Mutations in a minibinder against a DUF3558 domain-containing protein

The target was a DUF3558 domain-containing protein from Actinomycetes. Its binding site lay across a set of strands and adjoining loops, where small and hydrophobic side chains sat among charged and polar ones.

Target sequence: MNRKRIAIAGLALFASACSSSATGGAAKPVTTAETTTSTTSSSASGVDLASLKPCELVTGTEASGLGFSSPAPRRAAGADTCEWDSSDGGLTVALNAKISAESLDFGSYTKTPAEFGKYSGFTARPKQDNGACQVVISVSDSSSVQVVANADVANRNSAKACELAEKSADFVAAKLP

Starting binder, 72 residues: MSKEKNERIRLRRSIRAAFAEMALLGGEKADAYYSALSFLEELLARGASEEEIRGAIESFRAMGIDVEEYLP

Here is the predicted structure of the unmutated complex.
């Protein structure tokens, strides 16, 4: 018989529609918002990840410099991917033509914002070392690229996996349109 | 060289591919599959027999974790 309802109210809904409310400090704005119009993501209509080949986004020289070889194209998780092997783990590049970075679920990871080439993204590092780490590159509002590195269980090292994923993501981003 | 050695190499690579796919999918399903895949990799690293590995796969399937769906 103890029904206590916690009502949390109190929220001024109205945000700023055009900031005219800020007359006193005409500061600024510029609006950032209008500039964002030009930031319609880079040619949202021009980027087509479906036409790219993921194994070409990391060259053989780039991959070998990170210890990876034997690129193999594969479809996984609904995406076109390329997978490389090393002596103690693997690298995967996945092209999500219809999955935004925001829609991916990283609840058990720590996300650290970063930029890769001209693209925004983040590194998702597991909160408990499971040997994996990945970078997500936001290519448009509806598309993304994931770069996953993993170490075999005998050599779990998510910190190293993060380093490899971030370096690989720089190579990948440089080749995105 | 031997068939058995080649099959173990392929299985290790398949487990890596399944790990990567779980990382791409994310979410709670991926967490459960990570544990199962880690167990299989440990069995393989310890030299477990094909029967032991298959038995583990069947035990996971009985618990609702079908790792073979993700092994290429």
């Amino acid at each position: 018989m103890n029904r206590k309802r916690i009502a949390i109210a109190g929220l001024a809904l109205f945000a700023s529609a055009c900031s005219s409310s800020a007359t006193g400090g005409a500061a600024k704005p510029v609006t950032t918002a209008e500039t964002t119009t030009s930031t319609t993501s880079s040619s949202a209509s021009g980027v087509d990840l479906a036409s790219l080949k993921p194994c070409e986004l990391v060259t053989g020289t780039e991959a070998s410099g990170l210890g990876f070889s034997s690129p193999a194209p594969r479809r996984a998780a609904g995406a076109d991917t390329c997978e490389w092997d090393s002596s103690d783990g693997g690298l995967t590049v996945a092209l999500n033509a219809k999955i935004s970075a925001e829609s991916l679920d990283f609840g058990s990871y720590t996300k650290t914002p970063a930029e890769f080439g001209k693209y925004s993204g983040f590194t998702a590092r597991p909160k408990q070392d499971n040997g994996a780490c990945q970078v997500v590159i936001s290519v448009s509002d509806s598309s993304s690229v994931q770069v996953v590195a993993n170490a075999d269980v005998a050599n779990r090292n998510s910190a190293k996996a993060c380093e490899l994923a971030e370096k690989s993501a720089d190579f990948v981003a440089a080749k995105l349109p | 060289m031997s068939k058995e050695k080649n099959e173990r190499i392929r299985l290790r690579r398949s487990i890596r591919a399944a790990f990567a796919e779980m990382a791409l999918l994310g979410g709670e399903k991926a967490d459960a599959y990570y544990s199962a895949l880690s167990f299989l990799e440990e069995l393989l690293a310890r030299g477990a027999s094909e029967e032991e590995i298959r038995g583990a796969i069947e035990s996971f399937r009985a618990m609702g974790i079908d790792v073979e769906e993700y092994l290429p």

All structures and binding outcomes described here were computed rather than measured.

The starting binder met the target mainly through helix 1. Binder R16 formed salt bridges with target D85 and D152, binder E21 paired with target R74, and binder A20, A23, L24 and L25 covered a patch that included target A77, T92, A94 and V148. From helix 2, binder Y34 hydrogen-bonded to target Y109, while binder E41 lay against target V153 and the like-charged D152. Each round mutated the running best, initially this design.

Round 1. Swapping in A to S at position 17 and S to D at position 38 gave a far stronger predicted binder. On helix 1, binder S17 exchanged a backbone hydrogen bond to target R74 for a hydrogen bond to target E83. On helix 2, where serine had only grazed the surface, binder D38 rested on target V153 and formed a salt bridge with target R156. Either new polar pairing could have contributed, and both mutations were carried forward.

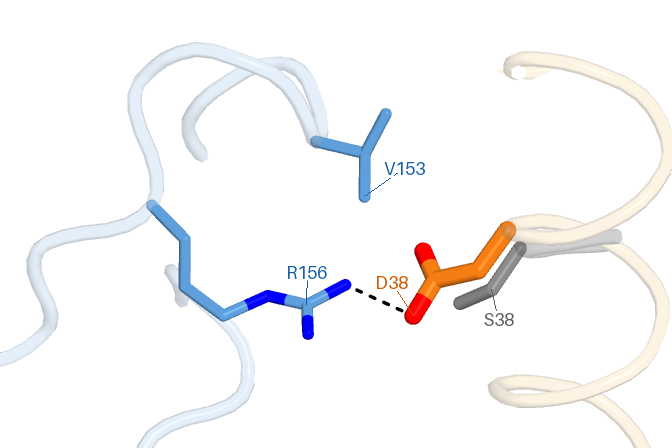
S to D at binder position 38 is shown with target V153 and R156, with the old side chain gray, the new one orange and target residues blue. Throughout, dashed lines are the polar contacts of just the one model drawn; some don't hold up in repeat predictions, and the text doesn't count them.

Round 2. The predicted affinity for R to H at position 16 with S to H at position 17 was severely compromised. The variant could not be placed reliably on the target and was dropped. Histidine is shorter than arginine and mostly neutral, so it probably could not sustain the salt bridges to target D85 and D152, and a ring at binder position 17 may have fitted poorly beside target E83.

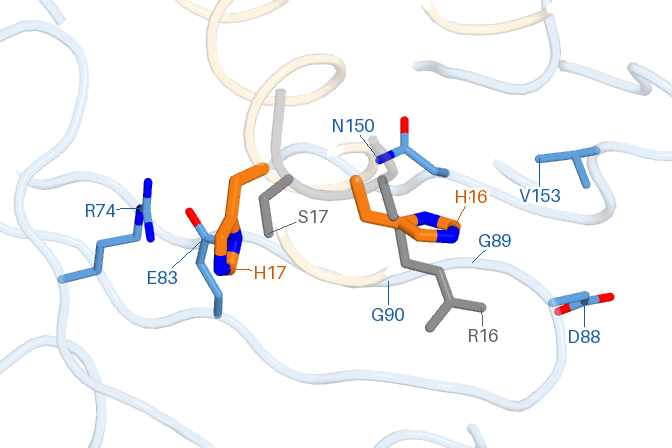
R to H at binder position 16 and S to H at position 17 are shown with target R74, E83, G89 and N150.

Round 3. According to the prediction, A to D at position 23 and L to P at position 25 made the binder far worse at holding the target. No trustworthy pose emerged, and neither mutation was kept. Aspartate would have put a charge where alanine had met hydrophobic target V148, while proline may have distorted helix 1 where leucine had rested on target A77.

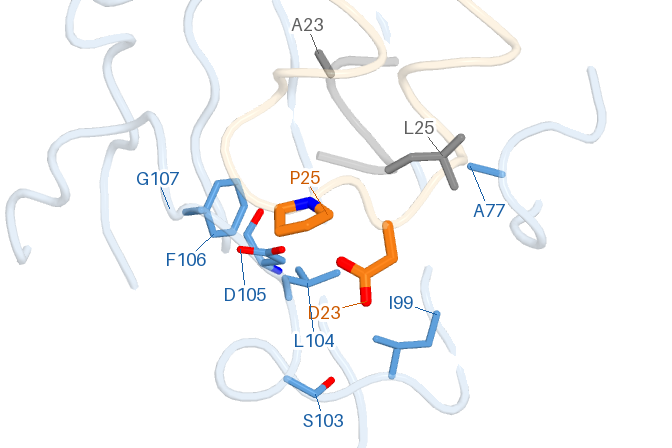
A to D at binder position 23 and L to P at position 25 are overlaid on the earlier pose, with target A77, L104, D105 and F106.

Round 4. R to L at position 16 and P to A at position 72 were evaluated next, and the modelled binder was far looser than the running best. Binder L16 touched target G89 and V153 but lost arginine's salt bridges and hydrogen bonds, a plausible cost in this acidic region. The binder's terminal residue also left target R74, and the pose shifted. The variant was discarded.

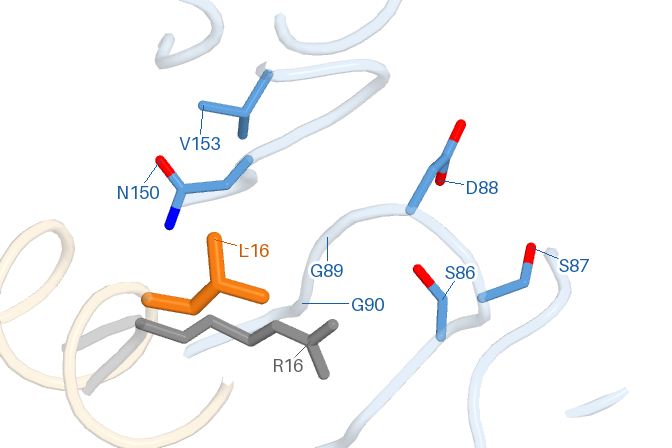
R to L at binder position 16 is shown with target G89, N150 and V153.

Round 5. The variant with A to M at position 23 and Y to W at position 34 was predicted to bind about as well as the running best. Binder M23 kept alanine's contacts with target Q134 and V148 and extended to target Y109, A132 and C133. Binder W34 lay on target N130 and A132 but gave up the hydrogen bond to target Y109. Gains and losses may have cancelled, and the running best stayed unchanged.

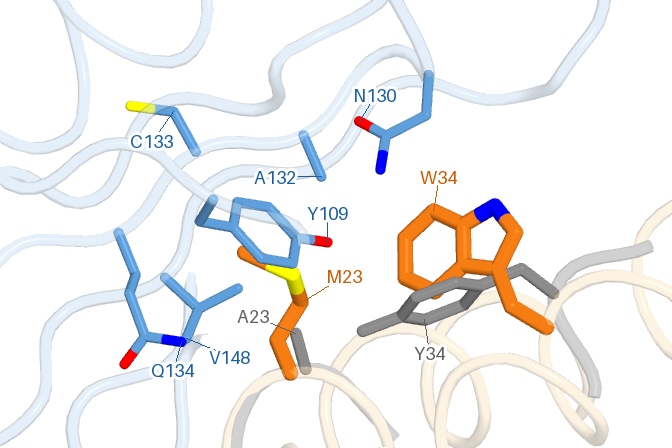
A to M at binder position 23 and Y to W at position 34 are shown with target Y109, N130, A132 and V148.

Round 6. Introducing R to K at position 13 and A to M at position 23 produced a stronger predicted binder. Binder M23 again reached beyond target V148 to Y109, A132 and C133, suggesting that a flexible nonpolar chain filled space left by alanine. Binder K13, on helix 1, brushed target D85, whereas arginine had made no stable contact. Their contributions were not separated, and both entered the running best.

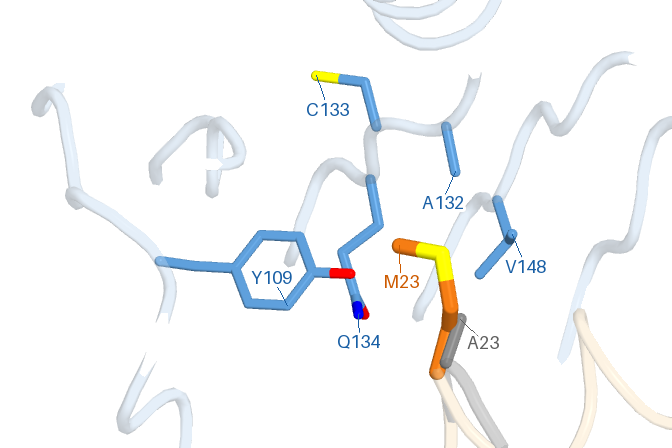
A to M at binder position 23 is shown with target Y109, A132, C133, Q134 and V148.

Round 7. The computed affinity for D to E at position 31 was essentially unaltered. The longer side chain on helix 2 hydrogen-bonded to target S108, which aspartate had scarcely reached. Such a bond may gain little over bonding to water. The binder retained D31.

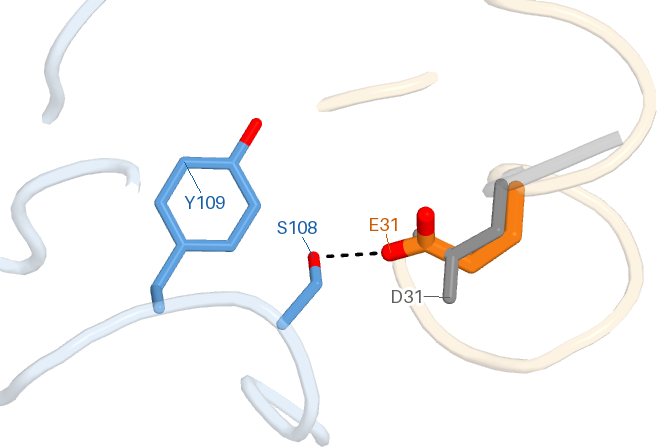
D to E at binder position 31 is shown with target S108 and Y109.

Round 8. In the prediction, A to L at position 20 and E to I at position 41 left the binder much less able to hold the target. Binder L20 pressed on target G90, V148, A149 and N150 where alanine had made only light contact, but binder R16 lost its backbone hydrogen bond to target N150, possibly through crowding. Binder I41 removed the like-charge pairing with target D152 but also the hydrogen bond to the backbone of target V153. Neither was kept.

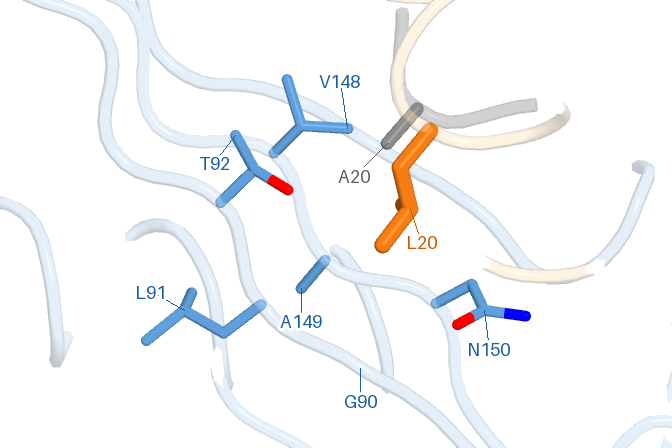
A to L at binder position 20 is shown with target G90, T92, V148, A149 and N150.

Round 9. With R to A at position 12 and L to F at position 25, predicted binding was far looser than for the running best. Binder R12 had only skimmed target D152, and binder F25 sat on target A77 as leucine had. Although binder D38 also slipped off target V153, the contacts did not explain so large a decline. The pair was dropped.

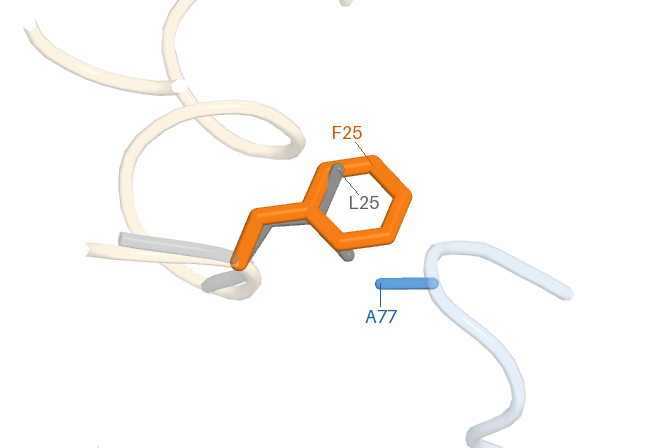
L to F at binder position 25 is shown with target A77.

Round 10. The variant carrying S to R at position 17 and F to N at position 19 was modelled as roughly as good a binder as the running best. Binder R17 replaced serine's hydrogen bond with salt bridges to target E83 and D85, while binder position 19 remained marginal to the interface. The cost of ordering and desolvating arginine may have offset its new pairings. Neither mutation was adopted.

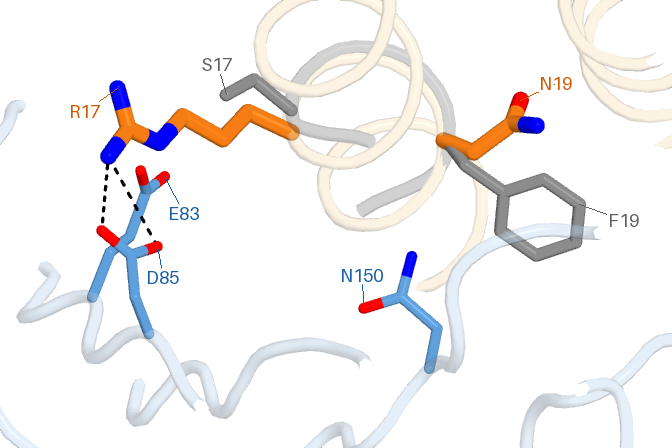
S to R at binder position 17 and F to N at position 19 are shown with target E83, D85 and N150, with the old binder overlaid on the new pose.

Round 11. Swapping in A to T at position 20 and M to Y at position 23 gave a far weaker predicted binder. Its placement was uncertain, and it was discarded. Branched threonine may have needed more room than alanine near target T92, or rigid tyrosine may not have fitted where methionine lay between target Y109 and V148.

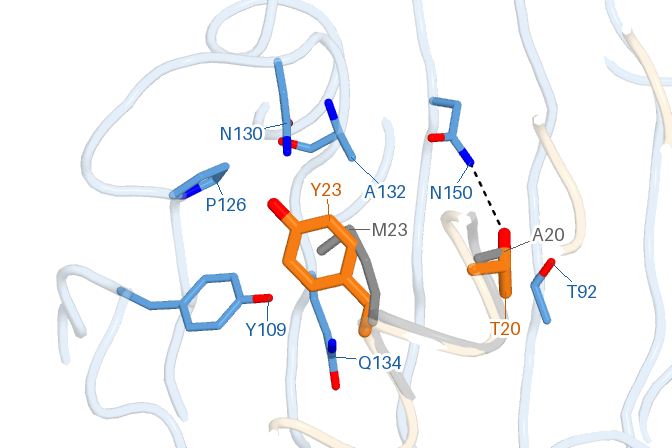
A to T at binder position 20 and M to Y at position 23 are shown with target T92, Y109, A132 and Q134.

Round 12. The expected affinity for D to A at position 38 with E to D at position 42 was greatly reduced. Binder A38 lost the salt bridge to target R156 and most of its contact with target V153, which the shortened binder D42 no longer steadily reached. Helix 2 probably depended on its grip on this target loop. The running best was retained.

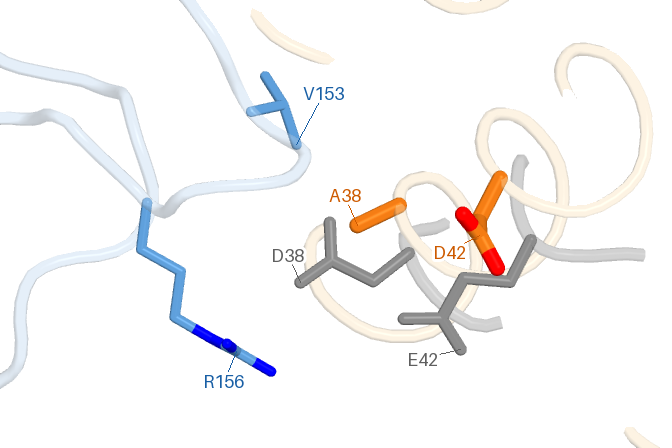
D to A at binder position 38 and E to D at position 42 are shown with target V153 and R156.

Round 13. According to the prediction, F to K at position 19 made the binder better at holding the target. Binder K19, on helix 1, only grazed target N150 and A151, and phenylalanine's contacts had been similarly faint, so direct contact did not explain the gain. Binder Y34, however, settled on target N130 and A132 and hydrogen-bonded to the N130 backbone, perhaps because the departing ring made room. K19 was carried forward.

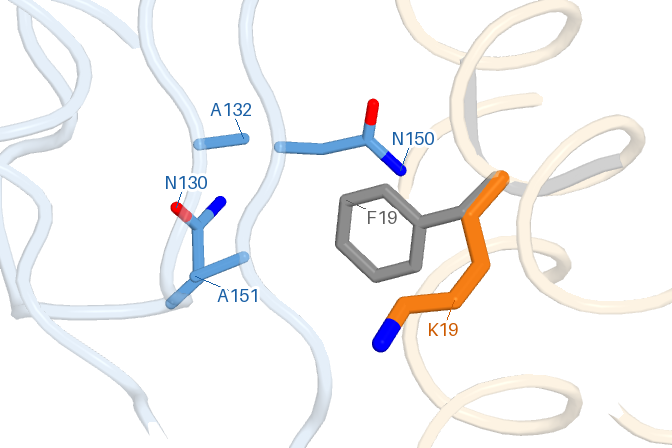
F to K at binder position 19 is shown with target N130, A132, N150 and A151.

Round 14. R to Y at position 16 and L to T at position 25 were evaluated together, giving far looser computed binding than the running best. Binder Y16 kept contact with target G89 but could not form salt bridges to target D85 and D152. The smaller binder T25 hardly reached target A77, and binder E21 lost its hold on that residue too. Either site could have caused the decline, and neither change was kept.

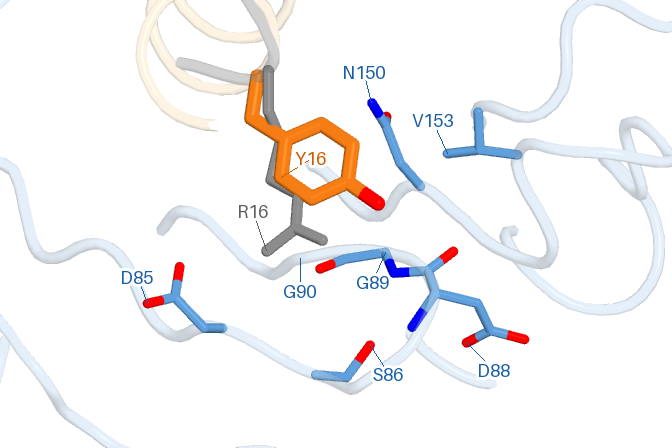
R to Y at binder position 16 is shown with target D85, S86, G89 and N150.

Round 15. The variant with S to A at position 17 and L to Y at position 24 was a worse predicted binder than the running best. Binder A17 lacked the hydroxyl that had bonded to target E83. Binder Y24 kept leucine's contacts with target A94, Q146 and V148 but traded target A77 for T81 and T92. The lost bond or the bulkier ring may have been responsible, and the variant was set aside.

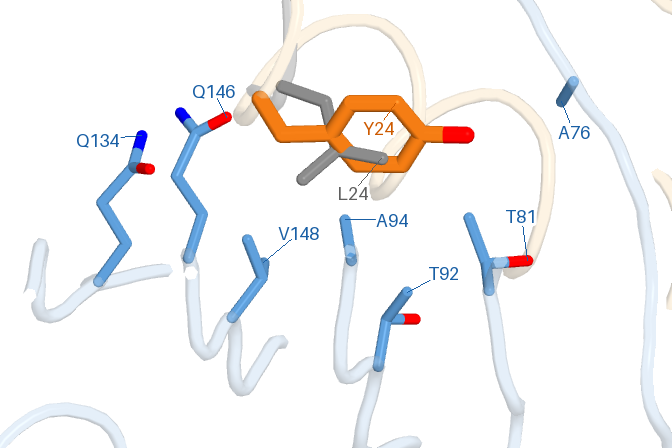
L to Y at binder position 24 is shown with target T81, T92, A94, Q146 and V148.

Round 16. Substituting L to V at position 24 and L to R at position 25 left an about equally good predicted binder. Binder V24 still touched target A77 and A94 and kept the backbone hydrogen bond to target Q146, though it no longer reached target V148. Binder R25 stayed on target A77, presumably through its aliphatic stem. A new hydrogen bond from binder S17 to target R74 may have offset lost packing. Both leucines were retained.

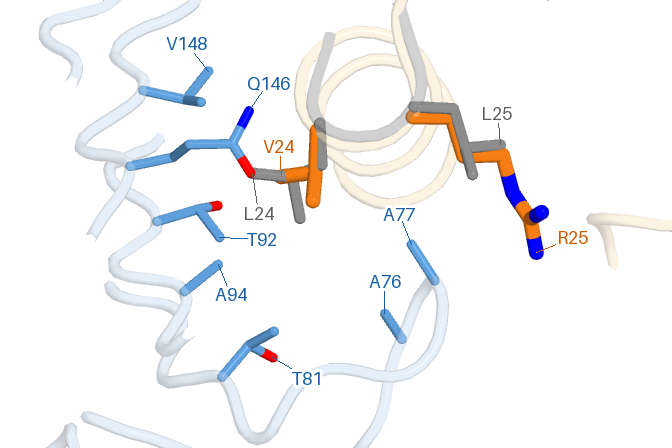
L to V at binder position 24 and L to R at position 25 are shown with target A77, A94, Q146 and V148.

Round 17. The predicted affinity for R to F at position 16 with D to S at position 31 was compromised. Binder S31 hydrogen-bonded to target S108, as D31 did in the running best. Binder F16 lay against target G89, G90 and N150 without arginine's salt bridges or hydrogen bonds, making it the likelier cause. Neither mutation was adopted.

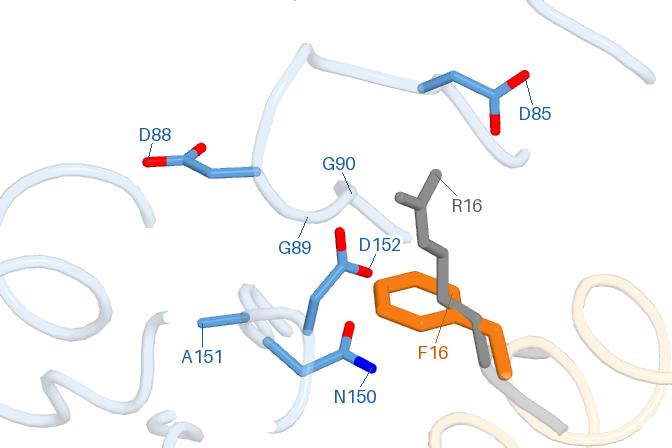
R to F at binder position 16 is shown with target D85, G89, G90, N150 and D152.

The overall best design came from round 13 and was predicted to bind far better than the start. It carried R to K at position 13, A to S at position 17, F to K at position 19, A to M at position 23 and S to D at position 38, and its interface was modelled with confidence.

Final sequence: MSKEKNERIRLRKSIRSAKAEMMLLGGEKADAYYSALDFLEELLARGASEEEIRGAIESFRAMGIDVEEYLP

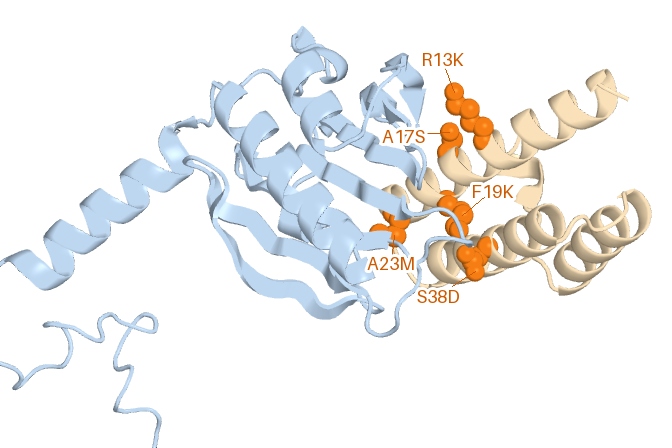
The whole final complex is shown with the target pale blue, the binder pale orange and side chains that differ from the start as orange spheres.

On helix 1, the predictions favored polar residues facing the target's charges: binder R16 for target D85 and D152, accompanied by binder K13 at target D85, S17 at target E83 and the unvaried E21 at target R74. Further along, they favored a small alanine at binder position 20, flexible methionine at 23 and an aliphatic residue at 24 over the patch around target A94 and V148. Lysine was preferred to phenylalanine at binder position 19, the only gain traced to a single mutation. On helix 2, they favored acidic binder residues at 38 and 42 facing target R156, with binder E41 bonded to the backbone of target V153 and binder Y34 beside target N130.

The predictions disfavored every variant that replaced binder R16 or enlarged A20, along with those carrying aspartate or tyrosine at 23, tyrosine at 24, proline, phenylalanine or threonine at 25, or shortened side chains at 38 and 42. These mutations all came in pairs, so individual blame remained uncertain. Added contacts alone did not reliably improve predicted binding, particularly when existing salt bridges or hydrogen bonds were lost.